How can a small helical protein grip a surface where exposed aromatic and aliphatic side chains lie among charges of both signs? Covering the greasy patches sheds water, but each charge buried along the way needs a partner. The target posing this problem is a replication protein A 70 kDa DNA-binding subunit D-like protein from Arachis, possibly just one domain of it.

Target sequence: MPLVCGQPVSDEEDFLRLSVYKTIAEIKEHNQDAVFVTAGTIKEVETEFGWWYKGCKKCRRGLKELDKKYFCPNCIRDYGFYEPRYIIHIRVIDHTDAASFVLFDGEAAKFLGVSAKDLRQSCVTKGVEKNSCPEEINKLRDIKFIFKVQLKMRNLNSYEPYAIHVLRMTNENSLVSAFLDKYNPDTVIPSV

Starting binder, 63 residues: GESESESGSESREARLYREAMVELANDIAEPMRENGIKDPRKIARLYYLYFVRYFGEDDEENQ

In silico complex, binder last:
């Protein structure tokens, strides 16, 4: 958050005034690391990538189970415990294109109203199959959101040279409406 | 640490780090084999996801 004046930036200021709008097609063609705001509908949760990981309680990075403990390569130590954290791949579409965004723990927990830890515990208590994605995550589907995203240009290969990380998202009706009114793109139903 | 006291041997933390690197490579390769993942876009996402999750910069962990 910008701290020039010592005040946190509101969602209204961030989405409506301080950020650069791009369509999904424009984001995919940008060719540089950047931060944009956009609007889109989540059409699918890409569950083949899972929905959670074993997180380090100190630094939030992934842990590897080694020596019957949970080793953090970032902290260079192991722990007897981990904290489940969300990582959710979503397919987002607007009137110009579709792309996969990565939704991380903070925004996922905020929207879903339940932590990854509690959701995992609920699944265990209900006897839900270990590999299935819980139904609560399906609440994301078919909802139009506005997103603040970080475009990461990774030249790992030419097939998917970018990653799109969700920094913030909201579906609050008044804010979404104000966003669409300001940027008045053709918001007619997009082609998939 | 004390390089002289650890000269000629690998510390436990160094071994665990090395083993974690090996496990990361297996973590990427195994889903491709077992799930039949052949779409280059999905493969690229697995590489990015695993690398950044364990070794990414601090700002990417402001989640």
């Amino acid at each position: 958050m910008p701290l020039v004046c010592g005040q946190p930036v509101s969602d209204e200021e961030d989405f409506l005034r301080l950020s650069v709008y791009k369509t999904i097609a424009e984001i995919k063609e940008h060719n540089q690391d950047a931060v944009f705001v956009t609007a889109g509908t989540i059409k699918e949760v890409e569950t083949e990538f899972g929905w959670w990981y074993k997180g380090c309680k100190k630094c939030r990075r992934g842990l590897k189970e080694l020596d019957k403990k949970y080793f953090c390569p970032n902290c260079i130590r192991d722990y007897g415990f981990y904290e489940p954290r969300y990582i959710i791949h979503i397919r987002v579409i607007d009137h110009t294109d579709a792309a996969s965004f990565v939704l991380f723990d903070g925004e996922a927990a905020k929207f879903l109203g339940v932590s990854a830890k509690d959701l995992r515990q609920s699944c265990v208590t209900k006897g839900v199959e270990k590999n299935s994605c819980p139904e609560e995550i399906n609440k994301l589907r078919d909802i139009k959101f506005i997103f603040k995203v970080q475009l990461k240009m990774r030249n790992l290969n030419s097939y998917e040279p970018y990653a799109i990380h969700v920094l913030r998202m909201t579906n609050e009706n008044s804010l979404v409406s104000a966003f669409l009114d300001k940027y008045n793109p053709d918001t007619v139903i997009p082609s998939v | 640490g004390e390089s002289e006291s650890e000269s000629g041997s690998e510390s436990r933390e160094a071994r665990l780090y090395r083993e974690a690197m090996v496990e990361l490579a297996n973590d990427i390769a195994e889903p491709m084999r077992e799930n039949g993942i052949k779409d280059p876009r999905k493969i690229a996402r697995l590489y990015y996801l695993y690398f950044v999750r364990y070794f990414g910069e601090d700002d990417e962990e402001n989640q």

Every structure and binding effect here is a model's computed estimate, and none has been measured. Each mutant is made from, and compared with, the best design so far.

## Mutant 1: positions 17 and 53

Binder Y17, in helix 1, rests against target F71 and P73. Binder R53, in helix 2, lies on target Y53 and forms a backbone hydrogen bond with G62. With Y17->F and R53->K, is binding stronger or weaker?

Prediction: Much weaker. The model cannot place the binder reliably. The lost hydroxyl or the lost guanidinium group may matter, but the pair does not reveal which.

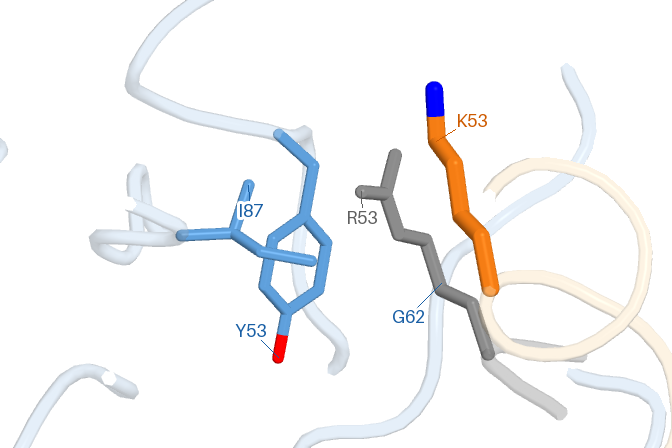
R53->K near target Y53, G62 and I87, with the old side chain gray, the new one orange and target residues blue. These views use one predicted model apiece and draw its polar contacts as dashes; the text counts only contacts that most of the models share.

## Mutant 2: position 23

Binder E23, in helix 1, lies against target K64. Would E23->R disrupt binding?

Prediction: Yes, severely, and no dependable bound structure emerges. Putting a positive charge where an acid sat beside a lysine probably creates repulsion.

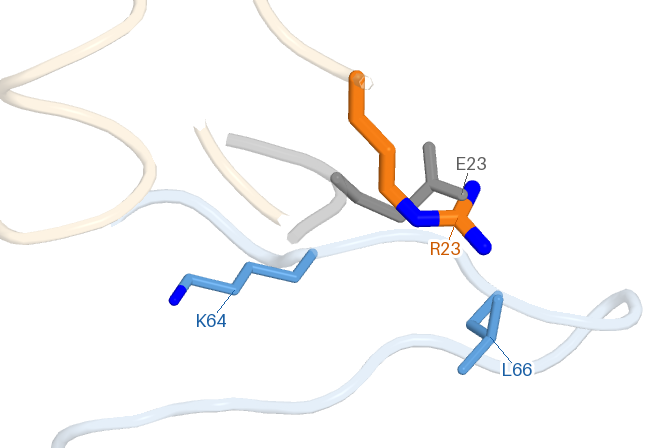
E23->R near target K64 and L66.

## Mutant 3: position 61

Binder E61, in helix 3, makes no consistent contact with the target. How would binding shift with E61->R?

Prediction: It would likely weaken, and the binder's placement becomes uncertain. Nearby target R60 and R61 may repel another arginine, though no contact confirms this.

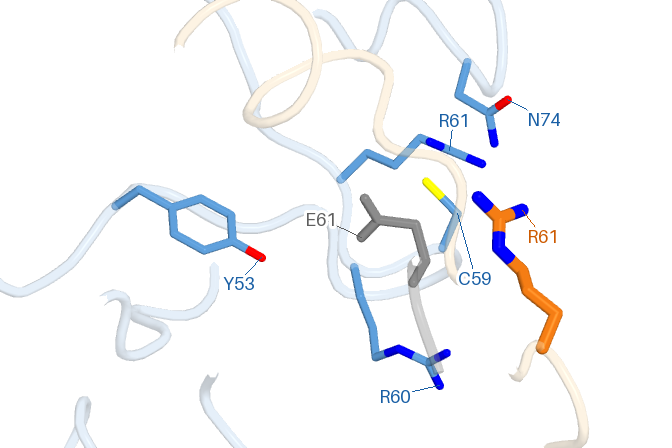
E61->R, overlaid on the earlier design's pose, near target C59, R60 and R61.

## Mutant 4: positions 16 and 54

Binder L16, in helix 1, touches target L66 and F71, while binder Y54, in helix 2, covers target G62, L63, K64 and P73. Would L16->I with Y54->M hurt how the binder sticks?

Prediction: Yes, it is expected to hurt, and the model settles on no clear arrangement. Both replacements are hydrophobic, so altered shape may be the trouble at either position.

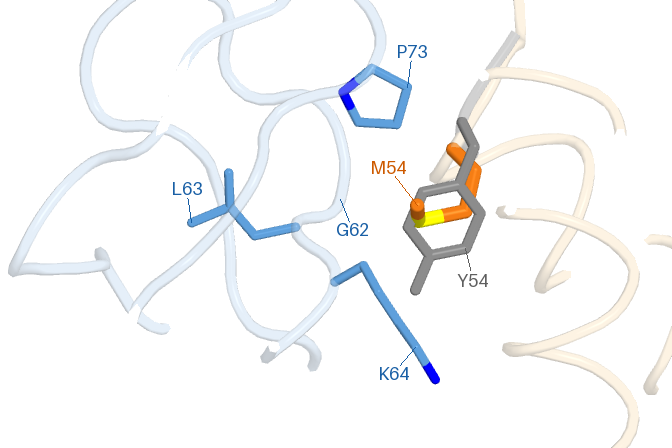
Y54->M near target G62, L63, K64 and P73.

## Mutant 5: position 57

Binder E57, in the loop before helix 3, only grazes target R61. Which word fits binding after E57->R, stronger or weaker?

Prediction: Weaker, with no trustworthy docking. Charge acts at a distance, so even a lightly touching residue could plausibly repel the target's arginine.

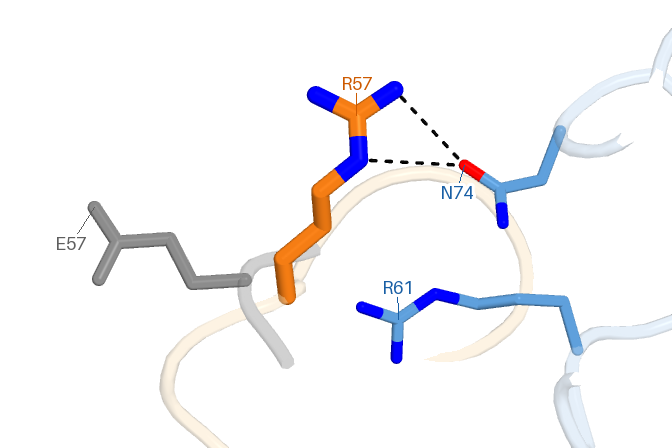
E57->R near target R61 and N74.

## Mutant 6: position 61

Binder E61 still has no stable partner on the target. Would the neutral substitution E61->Q disrupt binding?

Prediction: Yes, modelled binding suffers, and the complex is poorly defined. Glutamine adds no positive charge, so repulsion cannot account for both results at this position. The contacts offer no explanation.

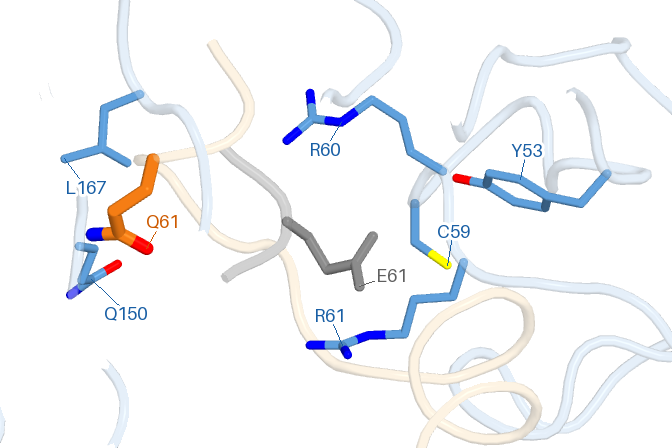
E61->Q, overlaid on the earlier design's pose, near target Y53, R60 and R61.

## Mutant 7: position 24

Binder L24, in helix 1, has no lasting hold on the target. How would binding respond to L24->I?

Prediction: It would probably strengthen. I24 settles against target K64, and binder R45 gains contact with target H89. Branching closer to the backbone may suit the hydrocarbon stem of that lysine. This mutant becomes the best design so far.

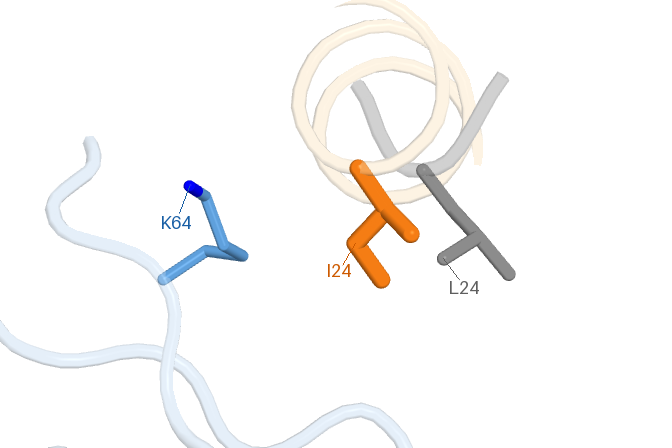
L24->I beside target K64.

## Mutant 8: position 46

Binder L46, in helix 2, leans on target F49. Would L46->I hurt binding?

Prediction: No, likely no real effect. I46 still meets F49, while binder Y48 gains target V102 and binder R41 loses target Y159. Either isomer seems able to cover the ring, and L46 stays.

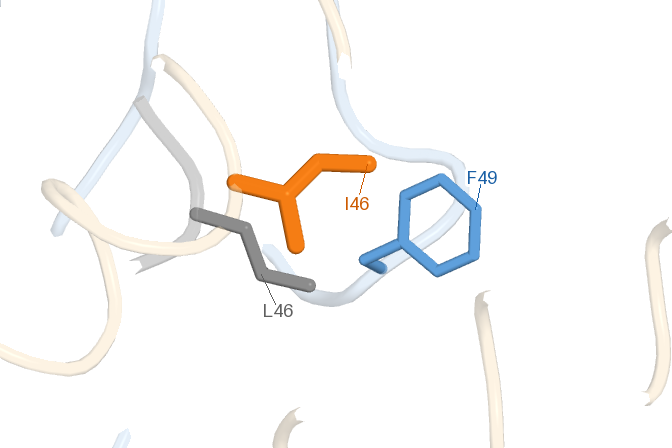
L46->I beside target F49.

## Mutant 9: positions 54 and 58

Binder Y54 now lies over target G62, L63 and K64, and binder D58, in helix 3, hydrogen-bonds to target H165. Do Y54->I and D58->T make binding stronger or weaker?

Prediction: Weaker. I54 touches G62 and P73 but misses L63 and K64. T58 loses the hydrogen bond and merely brushes target R61. Both mutants that replace Y54 fare worse, which suggests that a broad ring suits this spot, although neither isolates it. The pair is dropped.

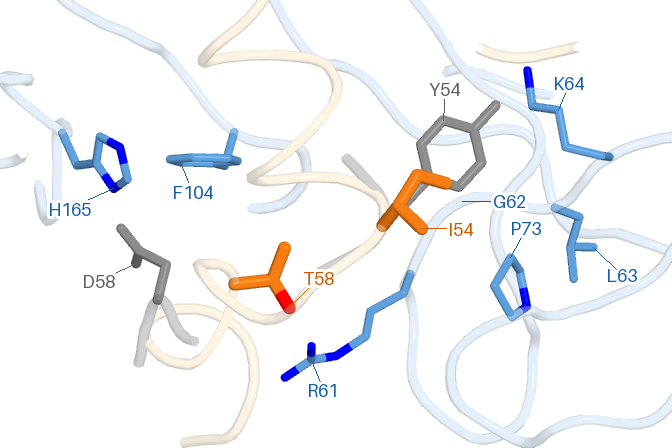
Y54->I and D58->T near target R61, G62, L63, K64, P73 and H165.

## Mutant 10: position 61

In the current design, binder E61 just skims target F104. Would E61->N disrupt binding?

Prediction: No, binding looks undisturbed. N61 lies against target R60 and makes a backbone hydrogen bond with R85, and binder N62 hydrogen-bonds to R60. However, binder K42 and R45 lose target F49, perhaps cancelling the gain. The negative charge appears dispensable in this background, but the substitution is not kept.

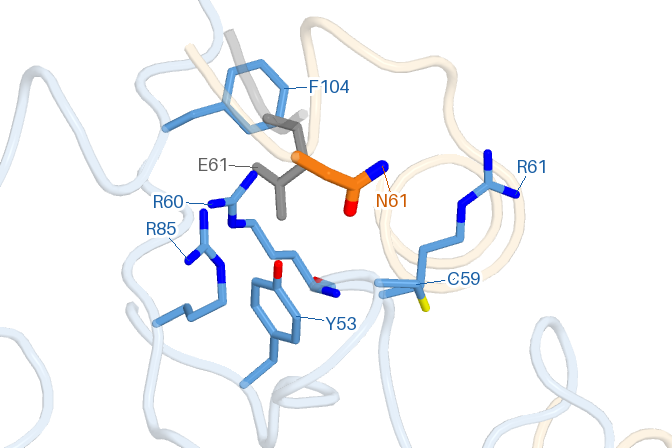
E61->N near target R60, R61, R85 and F104.

## Mutant 11: positions 49 and 61

Binder L49, in helix 2, contacts target F49, I87, H89 and V102, while binder E61 makes only glancing contact with target F104. How would binding shift with L49->A and E61->L?

Prediction: It would probably strengthen. A49 keeps only F49, but L61 nestles against target R60, R61 and F104 and makes a backbone hydrogen bond with R85. Binder R53 now reaches target I87 and the backbone of F49, and binder E34 hydrogen-bonds to target N131. Binder K42 lets go of F49, and R45 of H89.

Alanine may make room for R53, while leucine may cover the aromatic ring and arginine stems better than the polar residues do. Neither substitution can take sole credit, and both enter the best design so far.

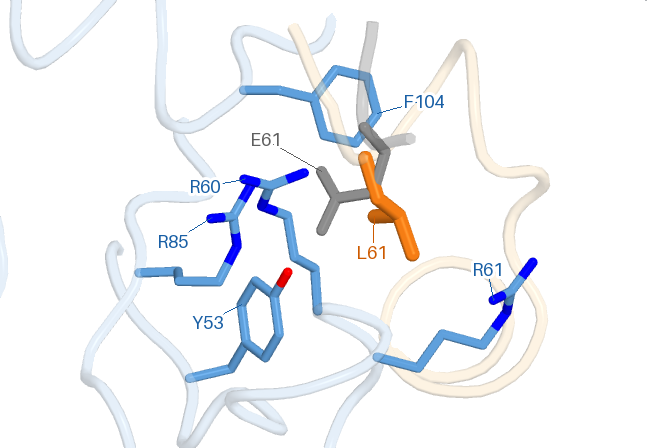
E61->L near target R60, R61, R85 and F104.

## Mutant 12: position 56

Binder G56, in the loop after helix 2, hydrogen-bonds through its backbone to target R61. Would G56->Y hurt binding?

Prediction: Yes, it is expected to. Y56 touches and hydrogen-bonds to target K152, but the R61 bond disappears. Farther off, binder E34 loses target N131, and binder N35 and I37 lose target E48. The turn may need backbone angles that come easily only to glycine, so G56 stays.

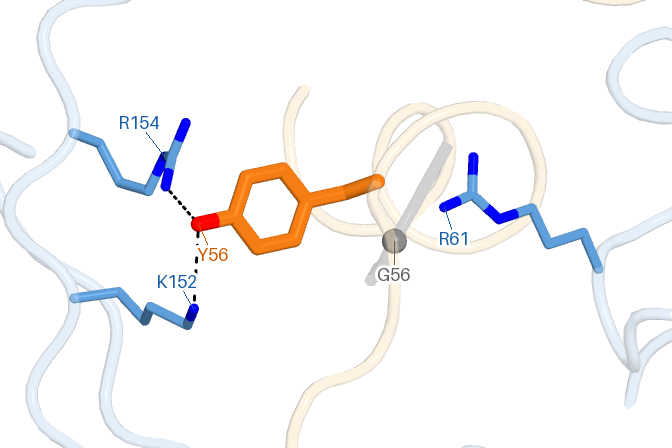
G56->Y near target R61, K152 and R154.

## Mutant 13: position 45

Binder R45, in helix 2, forms salt bridges with target E46 and E160, hydrogen-bonds to S100 and lies against F49. Does R45->I make binding stronger or weaker?

Prediction: Neither; about equal. I45 stays against F49 and E160 but gives up the polar bonds, and binder E34 and N35 lose their contacts with target N131 and E48. The salt bridges may barely repay the cost of stripping water from their charges. R45 is retained.

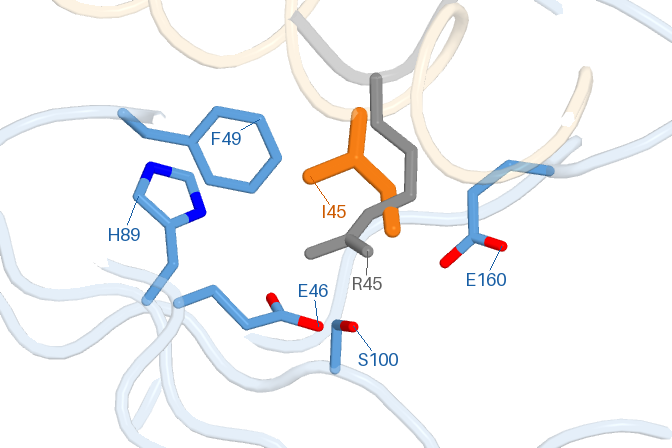
R45->I near target E46, F49, S100 and E160.

## Mutant 14: position 31

Binder P31, in helix 1, hardly reaches target E48. Would P31->R disrupt binding?

Prediction: No, it should enhance it. R31 hydrogen-bonds to the backbone of E48 and lies on target F49. Binder K42 regains F49, and binder Y17 adds target I76. Arginine's reach and hydrogen-bond donors probably suit this acidic, aromatic patch, and removing proline may also steady the helix. This is now the best design so far.

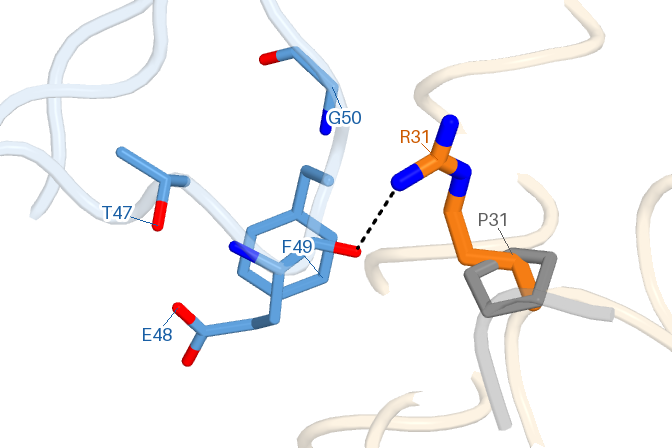
P31->R near target T47, E48, F49 and G50.

## Mutant 15: positions 31 and 45

Binder R31 holds target F49 and the E48 backbone, while binder R45 engages target E46, F49, S100 and E160. How would binding shift with R31->L and R45->L?

Prediction: It would likely weaken. L31 scarcely meets E48 or F49, and L45 touches F49 and S100 without polar bonds. Binder E60 gains target F104 and H165, evidently too little to compensate. Since isoleucine is tolerated at 45, losing R31 is the likelier cause, though this pair cannot prove it. Both arginines stay.

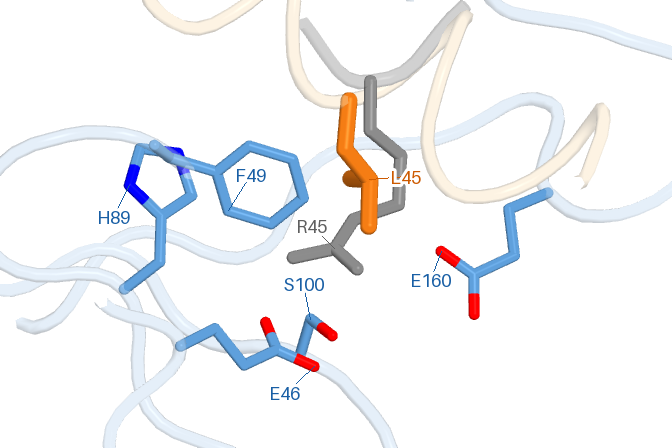
R45->L near target E46, F49, S100 and E160.

## What the target favors

The best design overall is mutant 14, carrying L24->I, P31->R, L49->A and E61->L. It is predicted to bind far better than the start, and its interface is modelled with confidence.

Final sequence: GESESESGSESREARLYREAMVEIANDIAERMRENGIKDPRKIARLYYAYFVRYFGEDDELNQ

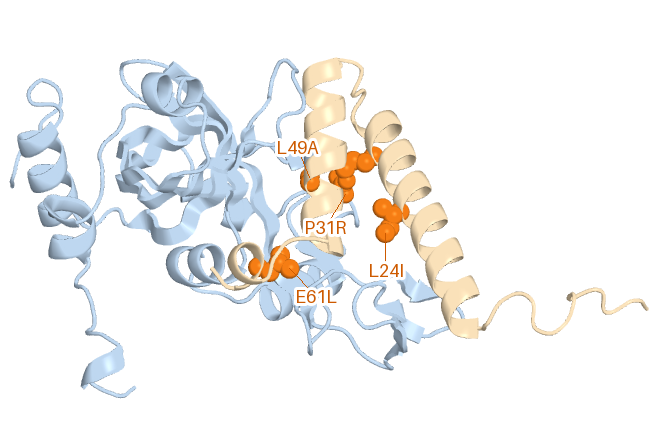
The final complex, with the target pale blue, the binder pale orange and side chains that differ from the start shown as orange spheres.

Along helix 1, the predictions favor keeping binder L16 and Y17 on the hydrophobic patch around target F71, with isoleucine at 24 and acids at 23 and 27 near target K64. Binder R12 and R15 pair with target D67 in the model, though neither is tested.

Around target E48 and F49, they favor a long hydrogen-bond donor such as arginine at binder position 31. Position 46 accepts leucine or isoleucine, and position 45 arginine or isoleucine. Further along, they favor a small residue at 49 together with leucine at 61, and glycine at 56. Binder R53 and Y54 look worth preserving beside target G62, although they are changed only in pairs.

The predictions argue against arginine at binder positions 23, 57 and 61, all near positive target residues, and against glutamine at 61 or a bulky ring at 56. Even conservative substitutions deserve caution where the binder already fits closely.